Mutational analysis of a nanobody designed against an archaeal SCP2 domain protein

The target is an SCP2 domain-containing protein from Archaea, possibly a single domain of it. The site spans helices, strands and the loops between them.

Target sequence: MKNLNMGFFGLYLLMSGREAYQQAVRIVEAVKSRADLLKKLEGWERVFQFKPSDADPFYIEVSAGSMKIVEGLHPTPTSTIEASQQDLVSVMKGELDAVKAFFSGRLKVKGNIFATQELNDLLSSTFK

Starting nanobody (VHH) sequence: EVQLLESGGGLVQPGGSLRLSCAASGFTLRLYILSWVRQAPGKGPEWVSGILGSSGSTYYADSVKGRFTISRDNSKNTLYLQMNSLRAEDTAVYYCAKLNNNDGGSNDFEYRGQGTLVTVSS

Computed backbone of the complex, before any changes:
Amino acid sequence: MKNLNMGFFGLYLLMSGREAYQQAVRIVEAVKSRADLLKKLEGWERVFQFKPSDADPFYIEVSAGSMKIVEGLHPTPTSTIEASQQDLVSVMKGELDAVKAFFSGRLKVKGNIFATQELNDLLSSTFK
Amino acid sequence: EVQLLESGGGLVQPGGSLRLSCAASGFTLRLYILSWVRQAPGKGPEWVSGILGSSGSTYYADSVKGRFTISRDNSKNTLYLQMNSLRAEDTAVYYCAKLNNNDGGSNDFEYRGQGTLVTVSS
Repeated sequence: MKNLNMGFFGLYLLMSGREAYQQAVRIVEAVKSRADLLKKLEGWERVFQFKPSDADPFYIEVSAGSMKIVEGLHPTPTSTIEASQQDLVSVMKGELDAVKAFFSGRLKVKGNIFATQELNDLLSSTFK
Repeated sequence: EVQLLESGGGLVQPGGSLRLSCAASGFTLRLYILSWVRQAPGKGPEWVSGILGSSGSTYYADSVKGRFTISRDNSKNTLYLQMNSLRAEDTAVYYCAKLNNNDGGSNDFEYRGQGTLVTVSS
């Protein structure tokens, strides 16, 4: 990527690779704005690794009643969620049912599948 | 050791009903995520319905929602698929499938039996 030549192309590639991450940030902020949802996080010590097939990985860490997003790979995730960036965005917007995507193989989950279902239930509570 | 035995298929007219059974042995059915998957002649596998072991919650492909019902009888270690309002496009071999590893695996469904053929034809 050339800085002088195509700053627009560089920004486009970064933005096109961050849609799932940005949607996850919006969802986490929605959870953090609701005391009833934050209460459900009590006792959670979990790391949910996301690995989009066409974007950089990130993870959601839940610990001590808080939730944060970190770019990169965690060494010991509770579960790993793999899907295309578009499918992840669709799930996080409530446009694609995560459980149907899981059963059809569009959304692959490794590790603690039941903890992942609990995350899905929590995040789904932020959909209007 | 792990076995799944599908039964209940047959020839039925459009609009008819069938109930498929999947008898499980070698594992406790209620402890696992289970699915019905179908494969029409010359086509790839298509997920039909699933049931979560922990909650017992049921899920359906859009193509069968409202017409098919997945259920289980834990005392008989058996999974069922009630199929109503059958259509020609429901013609397929139907398989039940078990998620191989709930705690550390992927969502690979393994341990399918021979299947049971459903033919919907006038």

All structures and all statements about binding here come from computation, not experiment. Numbering is sequential along each chain and follows no antibody scheme.

In the starting model, target Phe103 is surrounded by nanobody Ile33, Trp47, Leu52, Tyr59 and Phe109. Framework Asp62 forms a salt bridge with target Lys100, and CDR3 reaches the target's strands. Each mutant is built on and compared with the best design so far, called the incumbent.

The first mutant carries Gly50Tyr in CDR2, where the glycine only grazes target Phe103. The mutation is predicted to be harmful, and the starting design remains the incumbent. The mutant has no reliably modelled pose, but a plausible reason is that a tyrosine ring needs room that the target's phenylalanine occupies.

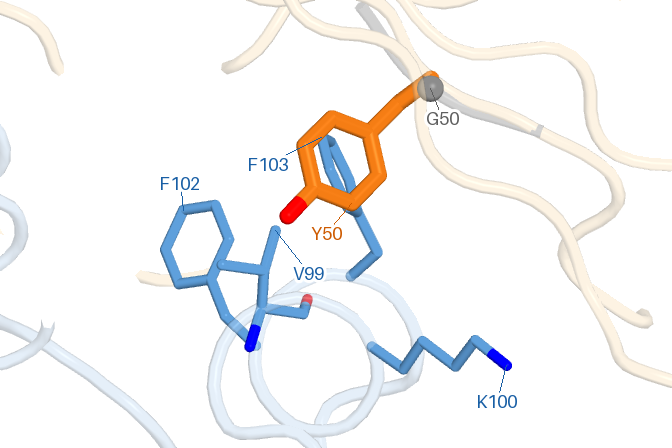
Gly50Tyr is overlaid on the incumbent's pose near target Val99, Lys100, Phe102 and Phe103, with the old residue gray, the new one orange and the target blue. In every panel, a dashed line is a polar contact in that particular model; the text counts only contacts that most of the models share.

Ser106Phe replaces a CDR3 serine that rests against target Lys110. The result is a large predicted gain, and this mutant becomes the incumbent. The ring lies across target strand residues Thr80, Glu82, Lys108, Val109 and Lys110. Although mostly polar, these residues have nonpolar carbon segments, which a broad ring probably covers far better than serine can.

Elsewhere, nanobody Trp47, Leu52 and Asn101 gain contact with target Ser104, Val99 and Phe114, respectively, and nanobody Lys65 no longer sits near the like charge of target Lys100. Nanobody Ile33 loses its packing with target Phe102, as does nanobody Asn107 with target Lys108.

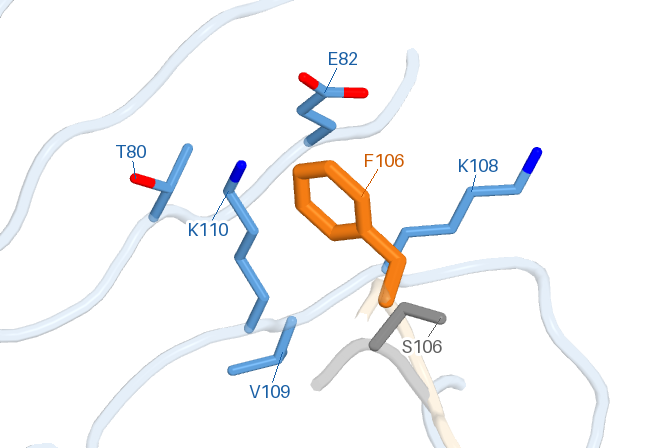
Ser106Phe is shown with target Thr80, Glu82, Lys108, Val109 and Lys110.

Ile33Tyr + Tyr59Arg alters a CDR1 isoleucine touching target Phe103 and a CDR2 tyrosine lying against target Val99, Lys100 and Phe103. The pair is predicted to be very harmful and is dropped. No dependable complex emerges. Arginine may be a poor substitute because it removes a ring and brings positive charge near target Lys100, but its effect is not isolated.

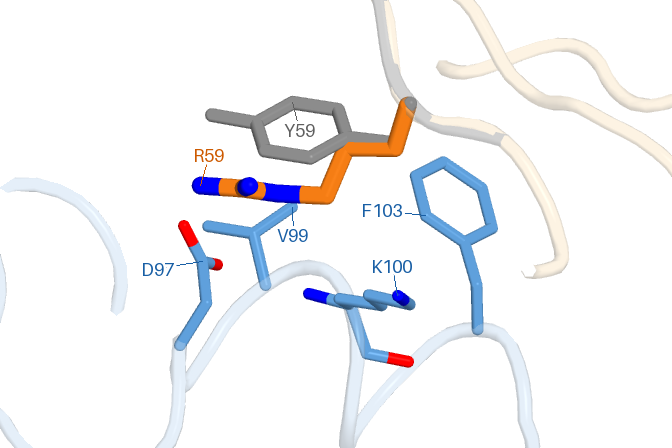
Tyr59Arg is overlaid on the incumbent's pose beside target Asp97, Val99, Lys100 and Phe103.

Ile33His + Gly104Pro changes the same isoleucine on target Phe103, along with a CDR3 glycine that brushes target Lys110. A large predicted loss follows, so the incumbent stands. The histidine keeps the Phe103 contact and hydrogen bonds to target Gln117, the proline skims target Lys110 and Gly111, and nanobody Asn107 regains target Lys108. These contacts do not explain the loss. Partial burial of a polar ring or stiffening of CDR3 could be responsible.

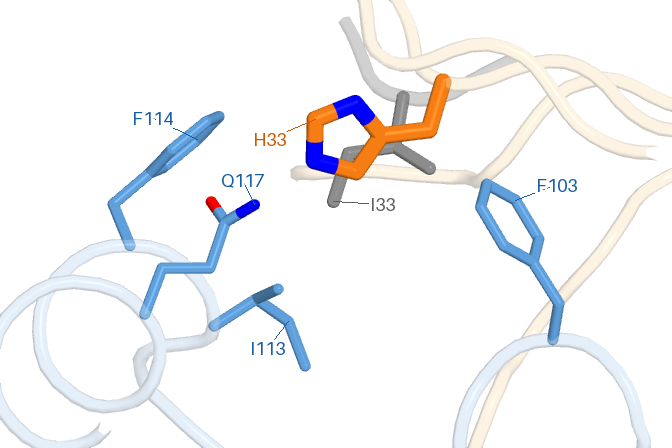
Ile33His is shown with target Phe103, Ile113, Phe114 and Gln117.

Gly50Ile + Leu99Met involves the glycine bordering target Phe103 and a CDR3 leucine seated against target Phe102 and Ile113. This mutant is predicted to be strongly harmful and is discarded. Its placement is uncertain. Both larger residues tried at nanobody position 50 accompany losses, which suggests limited space, although the more flexible methionine may also contribute.

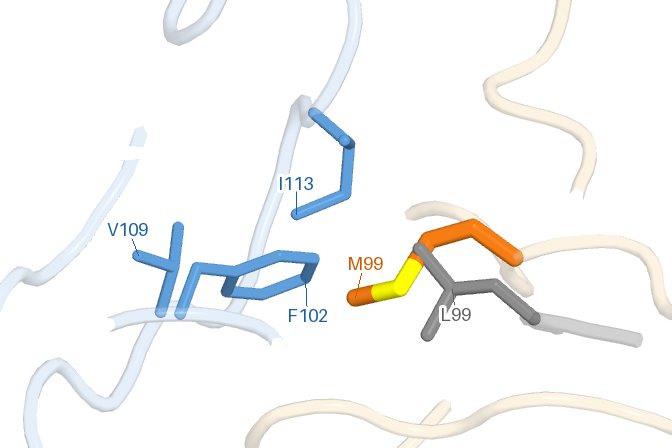
Leu99Met is shown with target Phe102, Val109 and Ile113.

Asp103Pro replaces a CDR3 aspartate that has no consistent contact with the target. It brings a predicted loss and is not kept. The proline lightly meets target Gly111, whose backbone now hydrogen bonds with nanobody Gly105 and Asn107. In exchange, Asn107 loses its bond to the backbone of target Phe102, and nanobody Asn101 and Phe106 lose target Phe114 and Thr80, respectively. Proline appears to reshape the loop at the expense of more useful contacts.

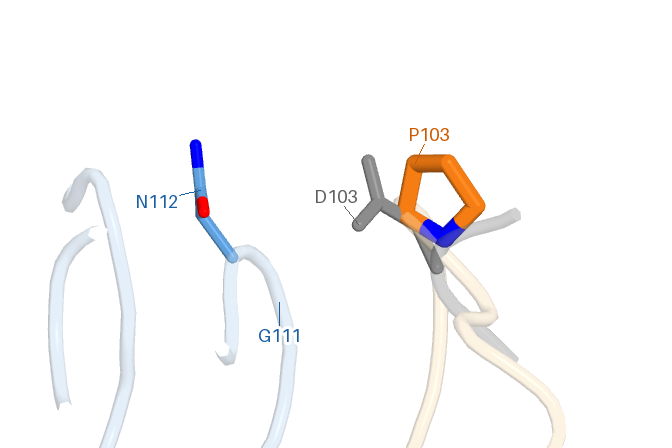
Asp103Pro is shown with target Gly111 and Asn112.

In Leu34Trp + Ile51Ala, the original CDR1 and CDR2 residues both make only marginal contact with target Phe103. The combination is predicted to be harmful, leaving the incumbent unchanged. The new residues remain just as peripheral. Nanobody Ile33, Leu52 and Asn107 pick up target Phe114, Gln117 and Lys108, respectively, while nanobody Asn101 loses target Phe114. The contacts give no clear explanation, but the mutated positions usually face a nanobody's core, so disturbed internal packing is possible.

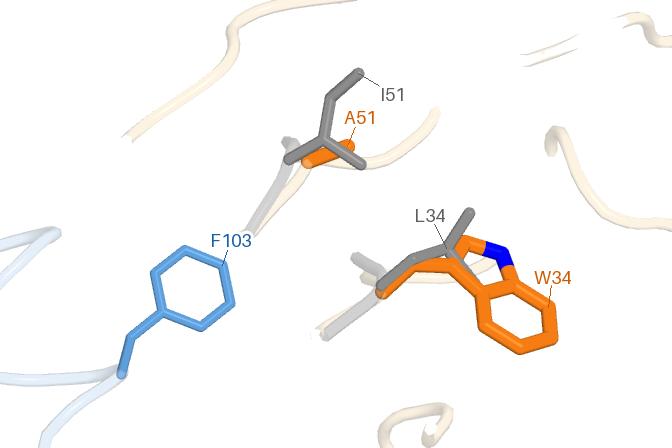
Leu34Trp + Ile51Ala is shown with target Phe103.

Leu34Ile + Ser35Gly changes neighbors in CDR1: the leucine at the fringe of target Phe103 and a serine packed directly against it. The predicted loss is large, and neither mutation is retained. Modelling does not settle on a pose. Glycine may remove support for the target's ring, or the branched isoleucine may fit the nanobody's fold poorly.

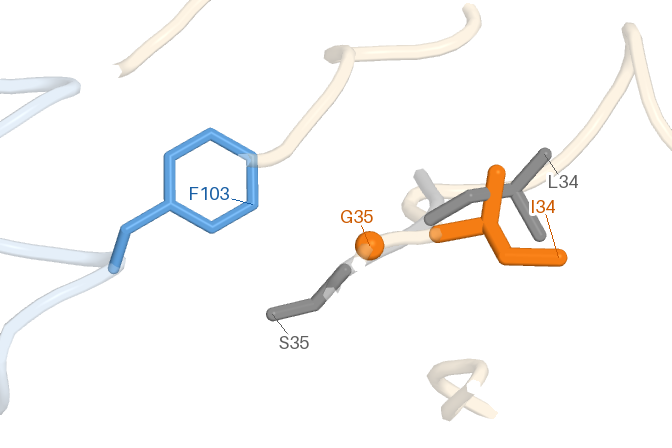
Leu34Ile + Ser35Gly is overlaid on the incumbent's pose beside target Phe103.

Asn107Arg + Phe109Trp lies within CDR3. The asparagine contacts target Phe102 and hydrogen bonds to the target backbone at Phe102, Leu107 and Val109, while the phenylalanine meets target Phe102 and Phe103. Together the mutations are predicted to be highly harmful, and the incumbent holds. No trustworthy pose is available. Arginine probably cannot reproduce the short amide's bonding geometry, and tryptophan may crowd the aromatic cluster.

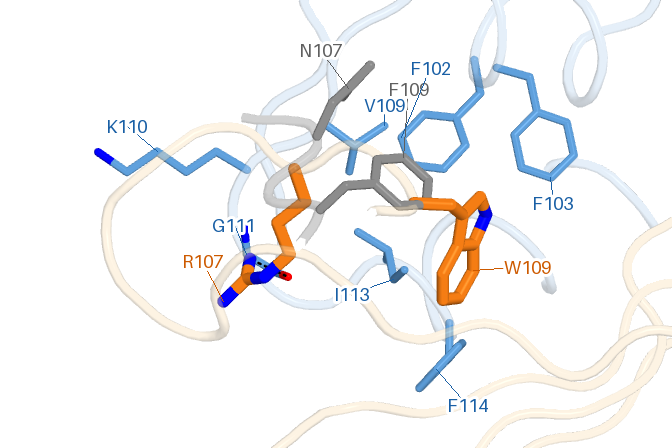
Asn107Arg + Phe109Trp is shown with target residues including Phe102, Phe103, Val109 and Ile113.

Gly105Glu + Phe106Tyr modifies a CDR3 glycine that skims target Val109 and Lys110, and the ring covering target Thr80, Glu82 and Lys108 through Lys110. This pair is predicted to be helpful and joins the incumbent. Tyrosine keeps the same packing partners, glutamate remains at the margin, and nanobody Asn101 loses target Phe114. A negative charge near the target's lysines could help, as could a hydroxyl on this polar surface, but neither mutation can be credited alone.

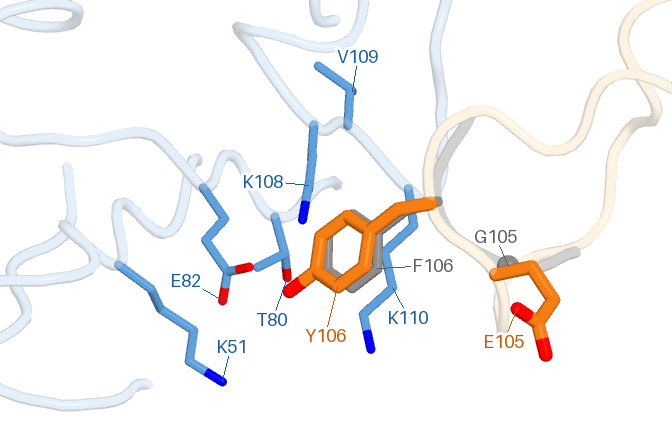
Gly105Glu + Phe106Tyr is shown with target Lys51, Thr80, Glu82, Lys108, Val109 and Lys110.

Tyr106Phe + Phe109Val removes the hydroxyl from the ring on the target's strands and shrinks the residue touching target Phe102 and Phe103. The mutant shows a large predicted loss and is set aside. It cannot be placed with confidence. Because an earlier incumbent accommodates phenylalanine at position 106, loss of the ring at nanobody position 109 is the likelier cause.

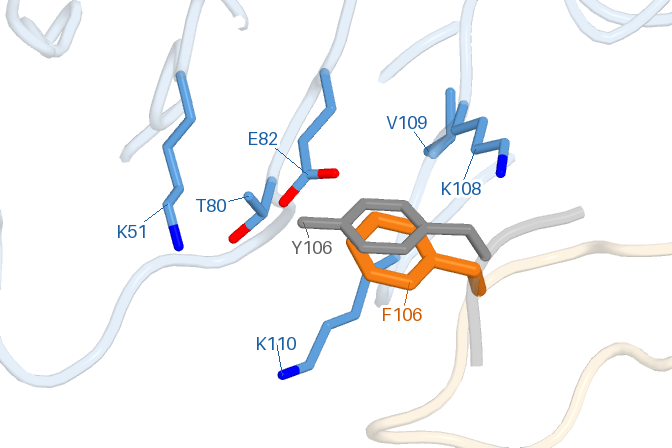
Tyr106Phe is shown with target Lys51, Thr80, Glu82 and Lys108 through Lys110.

Tyr59Asp + Tyr106His replaces one tyrosine against target Val99, Lys100 and Phe103 and another on the target's strands. It is predicted to be very harmful, so both tyrosines stay. The binding arrangement is unresolved. Aspartate could in principle pair with target Lys100, but both substitutes are smaller and more polar, and probably give up useful packing.

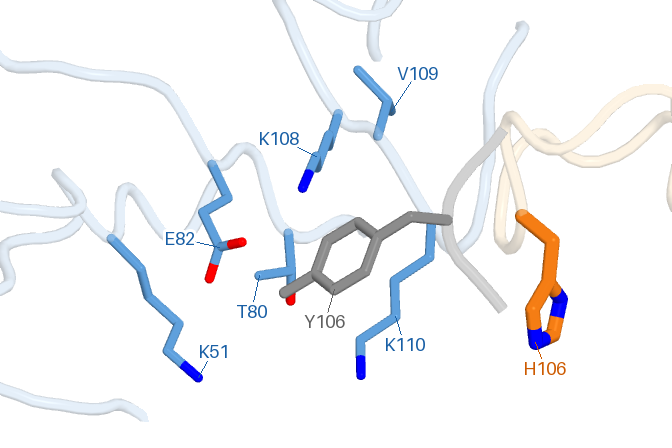
Tyr106His is overlaid on the incumbent's pose near target Lys51, Thr80, Glu82 and Lys108 through Lys110.

Ile51Phe + Tyr106Leu changes the isoleucine at the edge of target Phe103 and the tyrosine spanning the target's strands. The outcome is a large predicted loss, and the incumbent is retained. The model offers no reliable contacts to inspect. Leucine may cover the strands less well than a flat ring, and phenylalanine may strain the packing beneath CDR2.

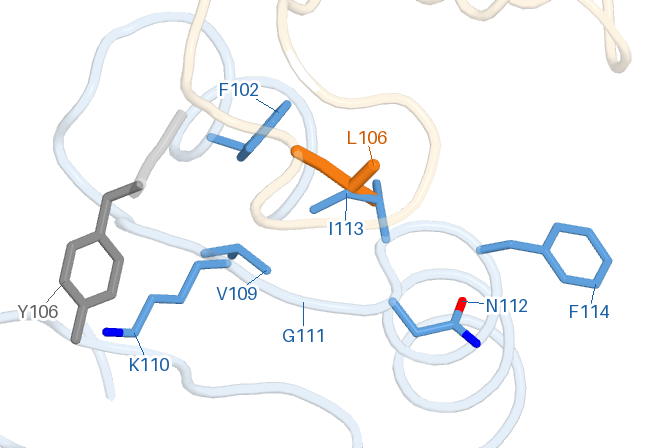
Tyr106Leu is overlaid on the incumbent's pose with target Phe102 and Val109 through Phe114.

Ile33Tyr + Leu52Ile alters CDR1 and CDR2 residues that both lean on target Phe103. The pair yields a predicted gain and is carried forward. The tyrosine contacts target Phe102, Phe103, Ile113 and Gln117 and hydrogen bonds to Gln117, while the isoleucine rests on target Val99. Nanobody Asn101 also gains packing with target Ile113 and a hydrogen bond to its backbone.

Tyrosine plausibly suits this hydrophobic patch with a polar rim, although Leu52Ile may share the credit. The same tyrosine appears in the unsuccessful Ile33Tyr + Tyr59Arg mutant, which points to arginine as the likely liability there.

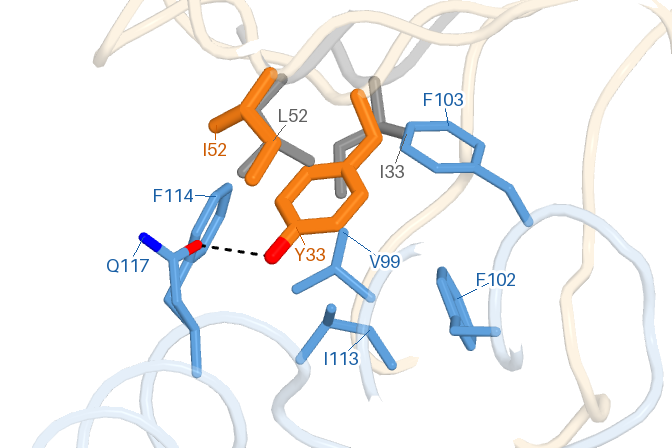
Ile33Tyr + Leu52Ile is shown with target Val99, Phe102, Phe103, Ile113, Phe114 and Gln117.

Tyr106Ala truncates the tyrosine that covers target Thr80, Glu82 and Lys108 through Lys110 and, in this incumbent, hydrogen bonds to Glu82. The mutation is predicted to be harmful and is not adopted. Alanine still reaches target Lys108 through Lys110, but not Thr80 or Glu82. Nanobody Asn101 also loses target Ile113, and nanobody Asn102 loses its backbone bond with target Gly111. The ring therefore seems both to extend the interface and to steady CDR3.

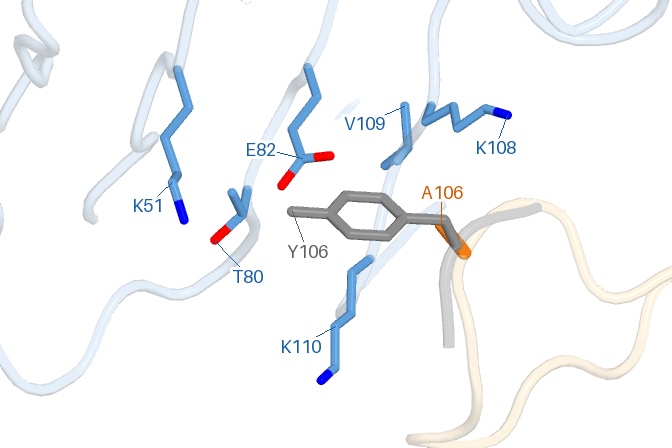
Tyr106Ala is shown with target Lys51, Thr80, Glu82, Lys108, Val109 and Lys110.

The best design overall carries Ile33Tyr + Leu52Ile + Gly105Glu + Ser106Tyr. It represents a large predicted gain over the start, and its interface is modelled with confidence.

Final nanobody sequence: EVQLLESGGGLVQPGGSLRLSCAASGFTLRLYYLSWVRQAPGKGPEWVSGIIGSSGSTYYADSVKGRFTISRDNSKNTLYLQMNSLRAEDTAVYYCAKLNNNDGEYNDFEYRGQGTLVTVSS

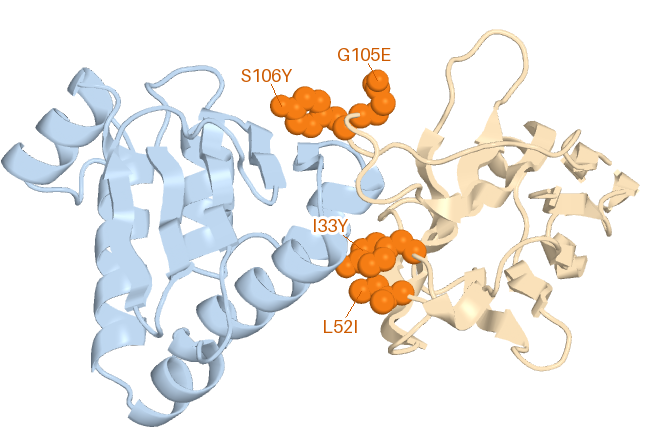
The whole final complex is shown with the target pale blue, the nanobody pale orange and the side chains that differ from the start as orange spheres.

The predictions favor a binder that encloses target Phe102 and Phe103 in aromatic and aliphatic side chains while covering the adjacent strands with a ring. On the helical side, nanobody Tyr33, Trp47, Tyr59, Leu99 and Phe109 supply the enclosure, with Tyr33 also bonding to target Gln117. Nanobody Ile52 packs against target Val99, and acidic Asp62 of the nanobody pairs with target Lys100. On the strand side, an aromatic residue at nanobody position 106 has the clearest individual support, and tyrosine together with Glu105 is the best version tried. Nanobody Asn101, Asn102 and Asn107 tie CDR3 to the target backbone through hydrogen bonds.

The predictions disfavor bulk at nanobody position 50, proline at position 103 and a small residue at position 106. With less certainty, because the evidence comes from paired mutations, they also argue against charge at nanobody position 59, histidine at 33, proline at 104, and replacing the nanobody's Leu34, Ser35, Ile51, Leu99, Asn107 or Phe109.